# Fitting a nanobody to the strand surface of a DUF4390 protein

A binder that covers exposed β-strands must bury hydrophobic side chains without stranding the polar groups between them. The DUF4390 domain-containing protein from Gemmatimonadota poses this problem at a site where valines and aromatic rings lie among acidic residues, which are costly to remove from water unless they find a partner.

Target sequence: MRLAVLLGALLAGRLGGQERPALRVDLGGTDPPEALVSVRDLLSEQRFLQALESGFPLYVEYQVTLRRTGSWRDRTVGQPVVWEYVVLLDPVRERFTVETPDGTESLPDRGALRPRLAQVYRVPLDPGAPGEYYYAGEVTARTLSDQDVDETFAWLKGQSGRPGLLDRIARRVLVEVAPLPRLKLSARSAMFVWR

Starting nanobody: QVQLQESGGGLVQAGGSLRLSCAASGRILRRSLVGWYRQAPGKERELVATISRLGSTNYADSVRGRFTIARDNAKNTVYLQMNSLNPEDTAVYYCNANKFSPGSPGHDNYWGQGTQVTVSS

Backbone model:
């Protein structure tokens, strides 16, 4: 068996993909078609769930761009679209939370968490001009260290008397000495023509 | 009010370099996809480079290899290093910070006022 060292995330998916995380970018039924973006089996990367159960948050970030094909090279059209969420296991309530800038969702167990992490997102972008196009998608999943929270995600800290994400992390003994788990996935849609 | 402030523009000879900076009050740059865009007179605004919260970068083909975008979260600043400038790089350069909320498209979209870059031959 040949190791496909070319791209860290791509060749393992060719061997079956059944328990390996994968990003899909499909075309929706709108005119122009919107991107339909989802990740399946993110928690089959068991290091993420193990880290969650040890009190480390899981950060997930999506990026979608509209690309126009050309005879010389493809180019990005308009602004990339990016959104994210953070997953935490609340050790007191034994529930998962999904934190977004718009609010917090509480989930009772991993059976509820799995379909939430596989949610399909609809991303409408406008080509603006006639041409051939496709969507390019990227997902980055990363377990956050205490330093990451302090430096980049301080907005996750609790306010107004509520225990925050940092307060819950601080209650756990952190024994992780290896690099924290991370994963990057890429995919693209089928091509479409816009008049 | 949150505001992005660009700096570092100016006049430079072809082949020269400039470094643009984008700073913000608060921590909006840490929470956003940050990008540099440019607009030449009579042309549409075009994407130059982006950097994600995790540090992943993307570049327009016309600037790849010549421009570098970098994030300094400690200083709440994003930089655009522009090398090997040519007259076609002449434009107003804008910093953008945006965050898409699924179900509320176009939310949390901030622009700076722009900084002029002029490359003379």

Numbering runs sequentially along each chain and follows no antibody scheme. All structures are computed, and every effect on binding is a judgement drawn from a model's assessment of the interface, with nothing measured.

At the start, Arg53 and Leu54 in the binder's CDR2 loop lie against target Tyr59, and Arg53 forms a salt bridge with target Glu84. In CDR3, Phe100 rests on target Val81 and Trp83, while binder Pro102 meets target Trp83 and Tyr121. Each variant is compared with the baseline, the best design so far.

## 1. Position 32 in CDR1

After the swap of serine 32 to asparagine, the binder is predicted to bind more tightly. Neither side chain makes a lasting contact with the target, so the contacts do not explain the gain. Asn32 enters the baseline.

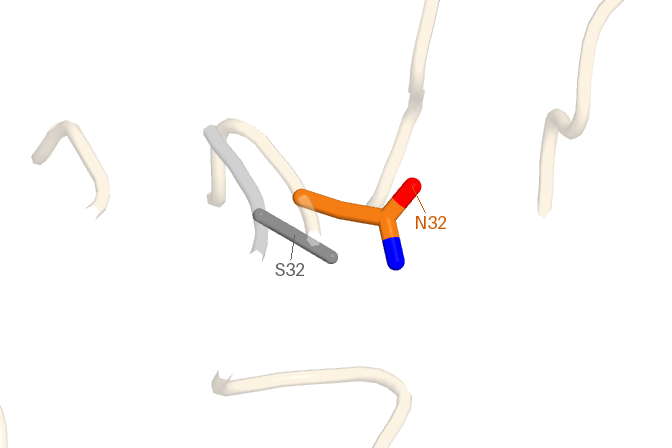
Serine 32 to asparagine, with the old side chain gray and the new one orange; target residues, blue in close-ups, are too distant to be drawn here. Here and below, any dashes link polar atoms that lie close in one sampled model; the text follows the consensus of the predictions, so the two can differ.

## 2. Position 52 in CDR2

The modelled affinity of the serine 52 to tyrosine variant is far lower than the baseline's. Ser52 hydrogen-bonds to target Glu61, whereas the variant cannot be placed reliably on the target. The ring may be too large for the space, and serine stays.

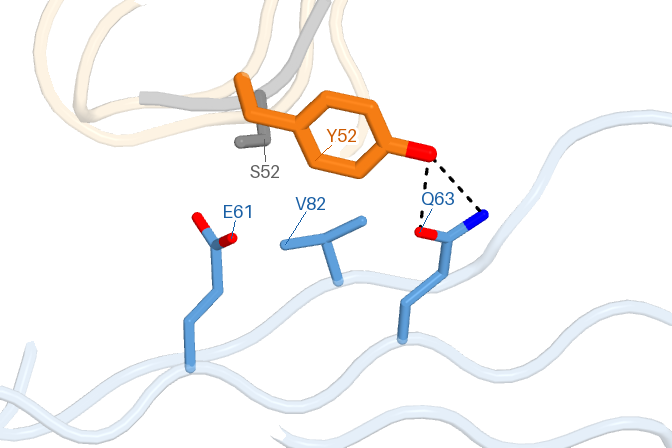
Serine 52 to tyrosine, with target Glu61, Gln63 and Val82.

## 3. Positions 54 and 103

Swapping leucine 54 to phenylalanine and glycine 103 to aspartate strengthens predicted binding. Phe54 keeps the leucine's contacts with target Tyr59, Arg142 and Phe153 and adds Leu144. Where glycine had no steady partner, Asp103 hydrogen-bonds to target Gln119, although binder Phe100 loses target Val123. Either the broader hydrophobic surface or the new polar bond could account for the gain, and both swaps are kept.

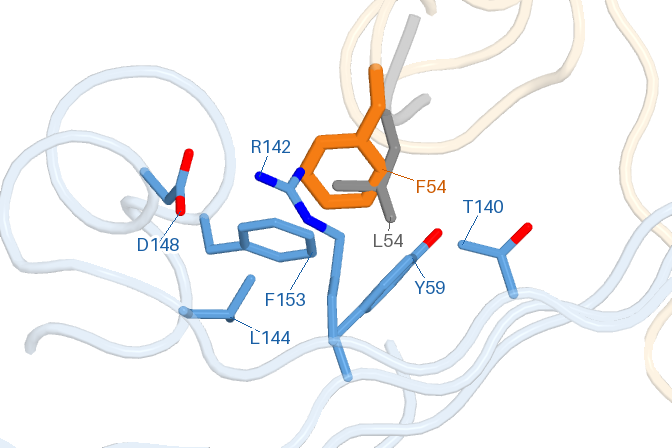
Leucine 54 to phenylalanine, with target Tyr59, Arg142, Leu144 and Phe153.

## 4. Positions 56 and 100

With serine 56 to arginine and phenylalanine 100 to tyrosine introduced, computed affinity falls sharply. In the baseline, Ser56 grazes target Lys184, while Phe100 lies against target Val81 and Trp83 and bonds to Val82 backbone to backbone. The variant has no dependable pose. Either enlarged side chain could be responsible, and neither is kept.

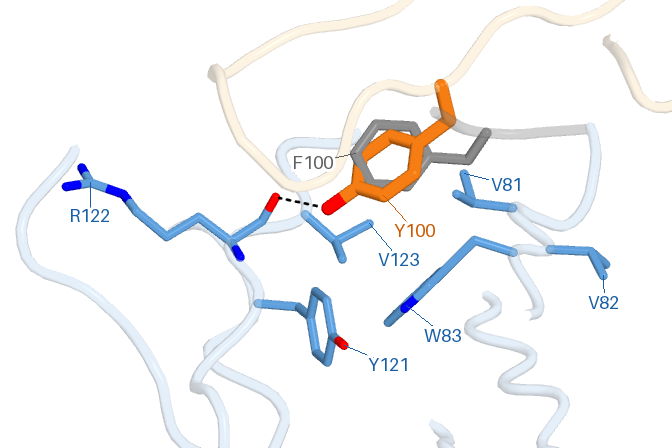
Phenylalanine 100 to tyrosine, with target Val81, Val82, Trp83 and Val123.

## 5. Positions 53 and 100

Changing arginine 53 to lysine and phenylalanine 100 to valine is expected to make a much looser binder. Arg53 pairs with target Glu84 and touches Phe153, while binder Phe100 covers target Val81 and Trp83. With both shortened, the model finds no convincing arrangement, which leaves the cause unresolved. The baseline stands.

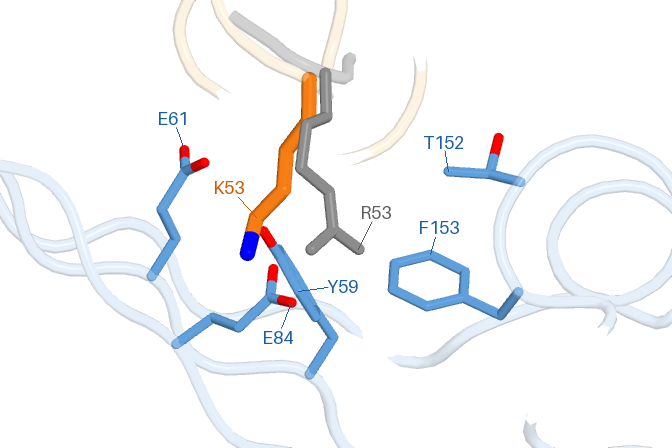
Arginine 53 to lysine, with the variant laid onto the earlier pose near target Tyr59, Glu84 and Phe153.

## 6. Positions 30 and 99

With arginine 30 to aspartate and lysine 99 to arginine, the binder is predicted to rank alongside the baseline. Arg30 only brushes target Glu151 and Thr152, whereas Asp30 makes a backbone hydrogen bond with target Trp155. Binder position 99 moves its salt bridge from target Glu84 to Asp102 and gains contact with Pro101. The exchanges appear to balance, and neither is adopted.

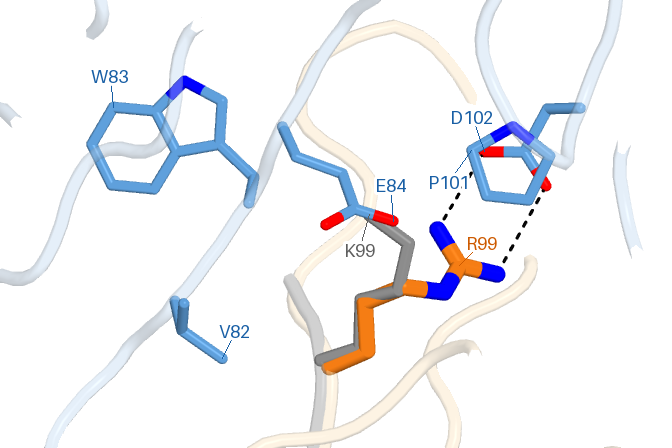
Lysine 99 to arginine, with target Glu84, Pro101 and Asp102.

## 7. Position 56 in CDR2

After the swap of serine 56 to arginine alone, the binder is expected to bind more loosely. A faint contact with target Lys184 gives way to a salt bridge with Glu61, but the pose shifts. Binder Leu47 and Asp61 leave target Thr76 and Arg73, and binder Phe100 loses its backbone bond to target Val82. These losses seem to outweigh the new charge pair, so serine stays. The steeper fall in variant 4 suggests that Tyr100 adds harm of its own there.

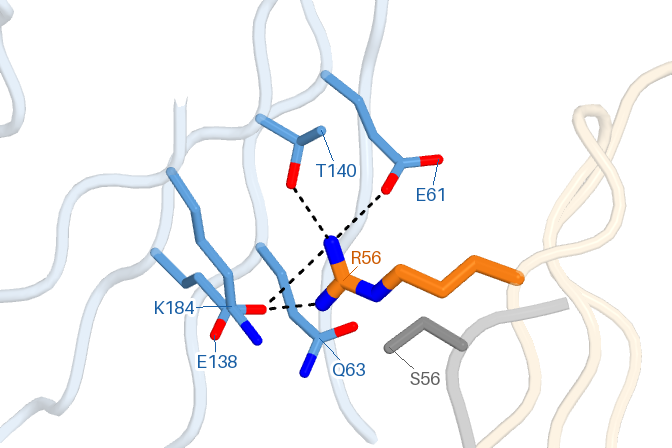
Serine 56 to arginine, with target Glu61, Glu138 and Lys184.

## 8. Position 53 in CDR2

The arginine 53 to alanine variant has a higher predicted affinity than the baseline. The salt bridge to target Glu84 and the contact with Phe153 disappear, and in a shifted pose Ala53 makes a backbone hydrogen bond to Glu84 and meets target Pro101. Binder Arg31 now engages target Asp102 and the Pro101 backbone, and binder Glu44 pairs with target Arg75. Binder Leu33, Leu47 and Phe54 give up target Pro80, Thr76 and Arg142, respectively.

A small side chain plausibly lets CDR2 settle closer to the strand, which can be worth more than a salt bridge. Ala53 is carried forward.

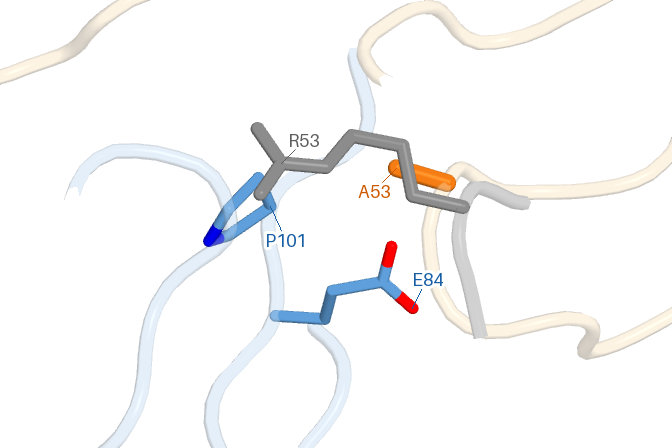
Arginine 53 to alanine, with the old binder laid onto the new pose beside target Glu84 and Pro101.

## 9. Position 101 in CDR3

Swapping serine 101 to tyrosine greatly weakens modelled binding. The serine scarcely reaches target Asp102, while the tyrosine lies against target Trp83, Glu84 and Pro101. The binder shifts and recovers some earlier contacts, but loses the polar links just gained by its Arg31 and Glu44. The ring seems to fit only at the expense of the wider interface, and it is dropped.

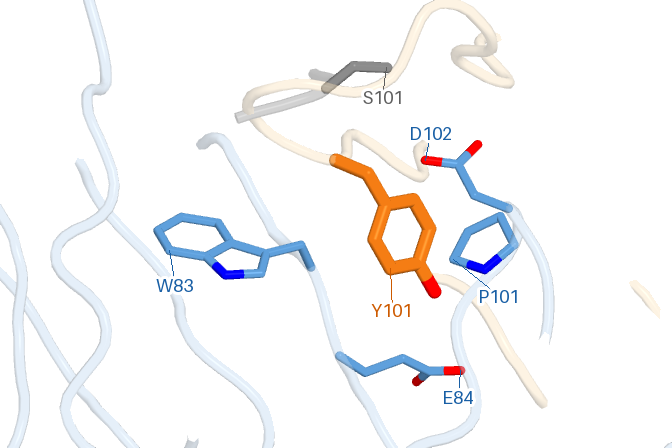
Serine 101 to tyrosine, with target Trp83, Glu84, Pro101 and Asp102.

## 10. Position 56 in the Ala53 background

With serine 56 to arginine introduced into this baseline, predicted affinity holds steady. Ser56 now touches target Tyr59 and hydrogen-bonds to Glu61; arginine keeps the former contact and turns the latter into a salt bridge. Binder Phe100 gains target Arg122, while binder Phe54 loses target Glu99. Serine stays, and the contrast with variant 7 suggests that a swap's cost depends on the pose it enters.

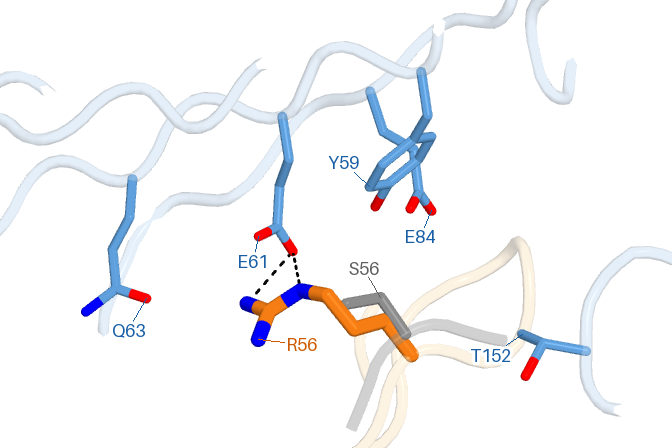
Serine 56 to arginine, with target Tyr59, Glu61 and Glu84.

## 11. Positions 55 and 96

Changing glycine 55 to aspartate and asparagine 96 to leucine is predicted to give a far looser binder. The original residues only skim target Thr152 and Gln79, respectively, yet the variant has no reliable placement. Those slight contacts do not explain the loss, though altered loop shape might. Both swaps are discarded.

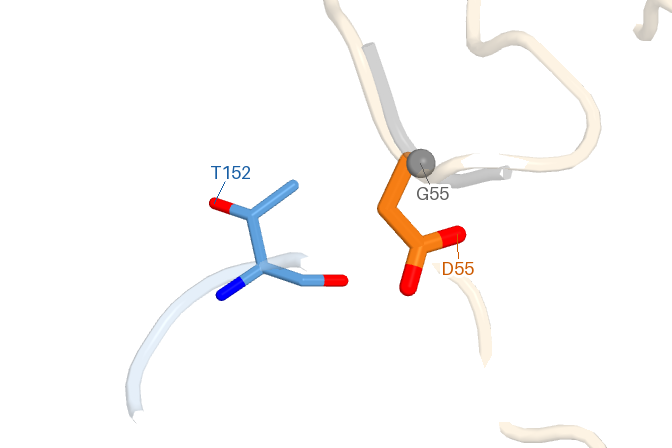
Glycine 55 to aspartate, with the variant laid onto the earlier pose near target Thr152.

## 12. Positions 100 and 109

With phenylalanine 100 to leucine and asparagine 109 to serine, the binder ranks far below the baseline in computed binding. Phe100 contacts target Val81, Trp83 and Val123, whereas the leucine reaches only Val82. Binder position 109 stays at the fringe of target Gln79. The pose shifts, and binder Arg31, Glu44 and Lys99 lose polar links. The contacts point toward position 100 without isolating it, and neither swap is kept.

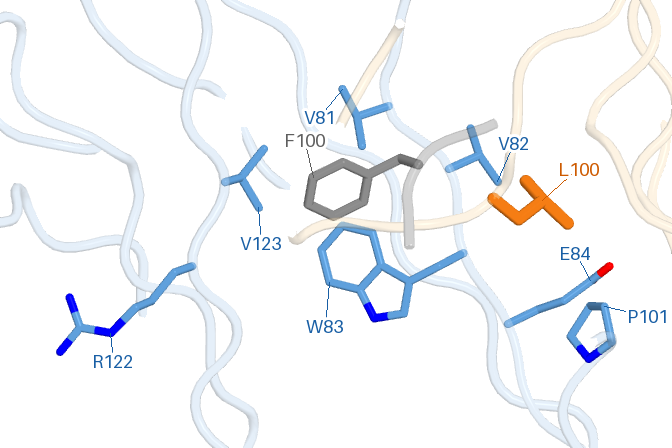
Phenylalanine 100 to leucine, with target Val81, Val82, Trp83 and Val123.

## 13. Positions 31 and 101

After the swaps of arginine 31 to lysine and serine 101 to alanine, the binder is expected to bind as before. Arg31's bonds to target Pro101 and Asp102 fade to glancing contacts, and Ala101 loses the serine's slight touch on Asp102. Those bonds thus appear dispensable in this setting. The baseline is unchanged.

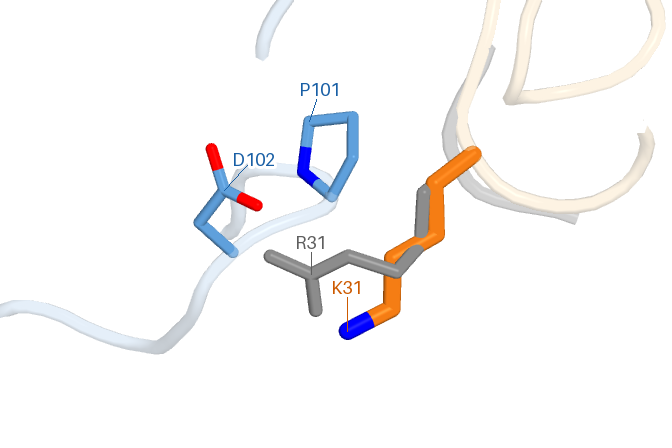
Arginine 31 to lysine, with target Pro101 and Asp102.

## 14. Position 52 in the Ala53 background

The computed affinity of the serine 52 to tryptophan variant is far lower than the baseline's. Ser52 now hydrogen-bonds to target Glu84, and tryptophan leaves no credible pose. Together with the tyrosine result, this suggests a confined, polar space beside the target's glutamates. Serine is retained.

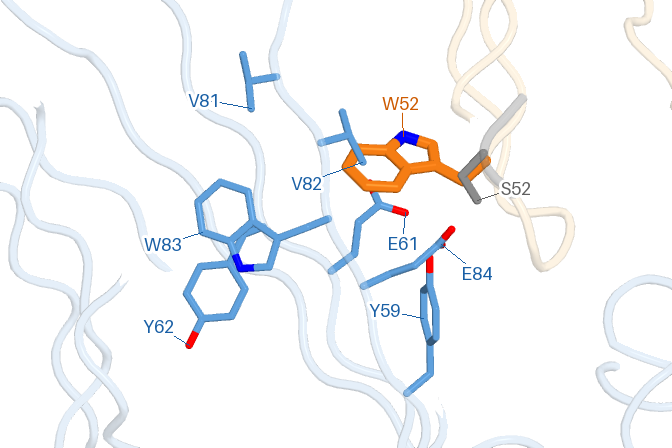
Serine 52 to tryptophan, with the variant laid onto the earlier pose among target Tyr59, Glu61, Val82 and Glu84.

## 15. Positions 33 and 102

Swapping leucine 33 to aspartate and proline 102 to isoleucine severely weakens predicted binding. Leu33 covers target Val82, and Pro102 nestles against target Trp83 and Tyr121; the variant cannot be positioned with confidence. A charge facing valine, the loss of proline's rigidity, or both could be the cause. Neither swap is kept.

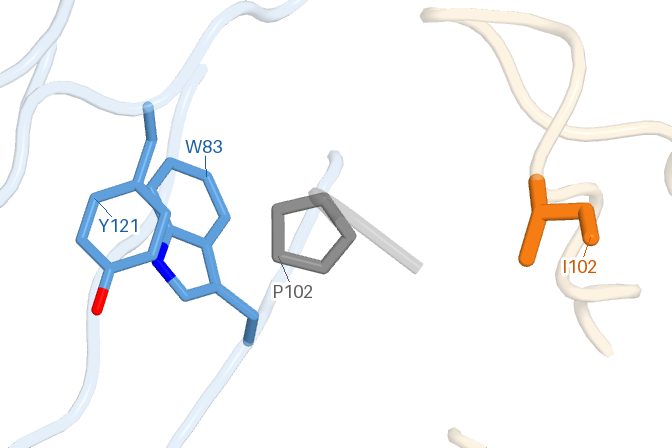
Proline 102 to isoleucine, with the variant laid onto the earlier pose beside target Trp83 and Tyr121.

## 16. Position 55 in CDR2

With glycine 55 to glutamate introduced, modelled affinity falls. Like glycine, the glutamate hardly reaches target Thr152. Meanwhile binder Arg31 loses its bond to target Pro101, and binder Ser56 and Trp111 leave target Tyr59 and Gln79. An acidic side chain here may disturb the loop while gaining no partner, which would also fit variant 11. Glycine stays.

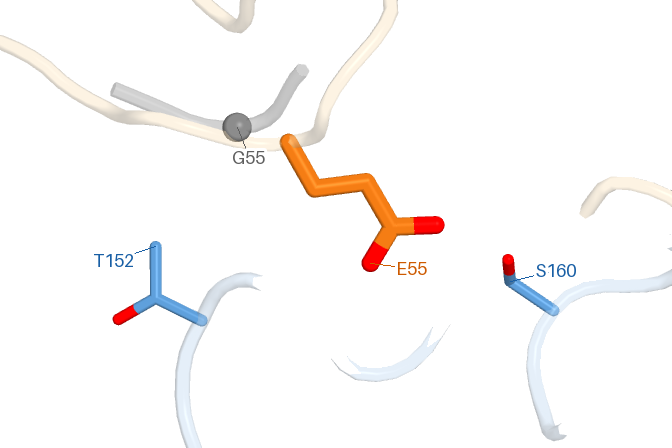
Glycine 55 to glutamate, with target Thr152 and Ser160.

## 17. Positions 54 and 56

Changing phenylalanine 54 to isoleucine and serine 56 to arginine is expected to make a far looser binder. Phe54 is enclosed by target Tyr59, Glu84 to Val86, Glu99 to Pro101, Phe153 and Trp155, whereas the isoleucine meets only Tyr59, Arg142 and Phe153. Arg56 leaves target Tyr59, pairs with Glu61 and Glu138 and bonds to Thr140, but approaches the like charge of Lys184.

The shifted pose adds some contacts elsewhere but breaks the bonds from binder Ser52 and Ala53 to target Glu84. Since Arg56 alone is neutral on this baseline, losing the ring is the likelier cause. The pair is rejected.

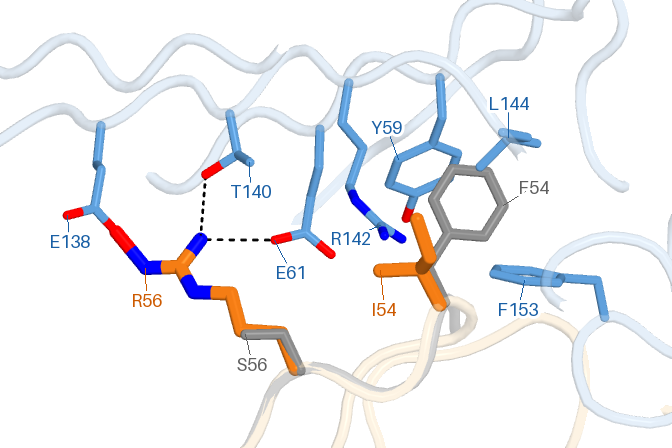
Phenylalanine 54 to isoleucine and serine 56 to arginine, with the old binder laid onto the new pose near target Tyr59, Glu61, Glu138 and Phe153.

## 18. Positions 99 and 100

With lysine 99 to arginine and phenylalanine 100 to lysine, the binder is predicted to rank above the baseline. Arg99 preserves the salt bridge to target Asp102, while Lys100 keeps target Val81 but releases Trp83 and Val123. Binder Asn96 and Asn98 gain hydrogen bonds to target Gln79 as binder Trp111 leaves it, and binder Arg31 loses its bond to target Pro101. The new polar bonds may repay the lost aromatic contact, though neither swap can be credited alone. Both are kept.

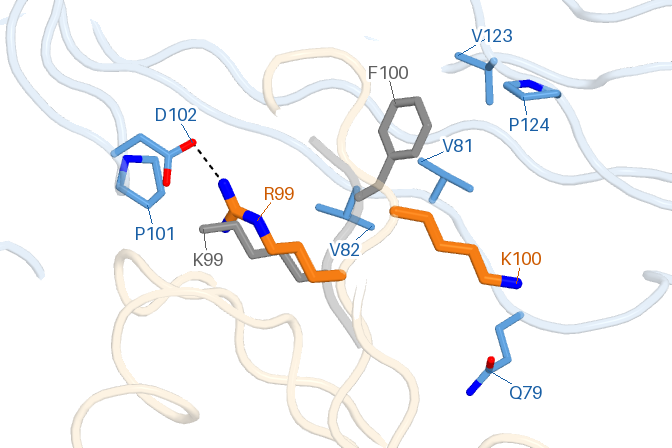
Lysine 99 to arginine and phenylalanine 100 to lysine, with target Gln79, Val81, Asp102 and Val123.

## What the target asks of a binder

Variant 18 is the best design overall, with a confidently modelled interface and far stronger predicted binding than the start. It carries Asn32, Ala53, Phe54, Arg99, Lys100 and Asp103.

Final nanobody: QVQLQESGGGLVQAGGSLRLSCAASGRILRRNLVGWYRQAPGKERELVATISAFGSTNYADSVRGRFTIARDNAKNTVYLQMNSLNPEDTAVYYCNANRKSPDSPGHDNYWGQGTQVTVSS

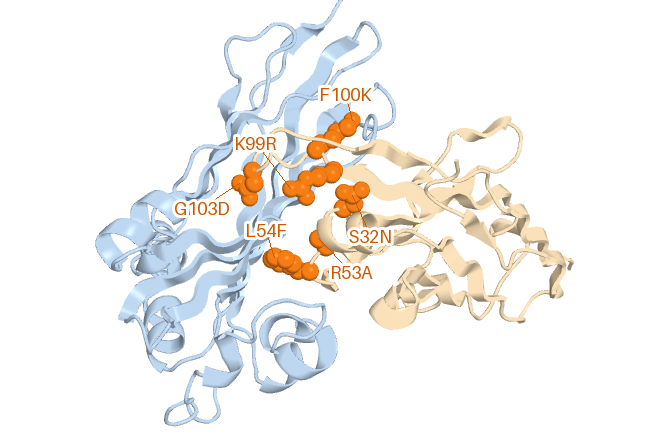
The final complex, with the target pale blue, the binder pale orange and side chains that differ from the start as orange spheres.

The predictions favor a CDR2 with an aromatic anchor among small residues. Binder Phe54 fills the space lined by target Tyr59, Val86, Phe153 and Trp155. Around it, Ser52 and Ala53 hydrogen-bond to target Glu84, Gly55 is preferred to an acidic residue, and Ser56 suffices for target Glu61.

In CDR3, they favor a positive residue at 99 facing target Asp102, Pro102 against target Trp83 and Tyr121, and binder Asn96, Asn98 and Asn109 around target Gln79. Binder position 100 covers target Val81 and follows no simple rule: phenylalanine serves, as does lysine beside Arg99, while tyrosine, valine and leucine appear only in much poorer double swaps. In CDR1, Leu33 provides hydrophobic cover for target Val82.

The predictions argue against large aromatic rings at binder positions 52 and 101, acidic residues at 55, and loss of the ring at 54. They also give little reason to add a salt bridge for its own sake, since on this surface a charge pair appears to matter less than how the binder sits as a whole.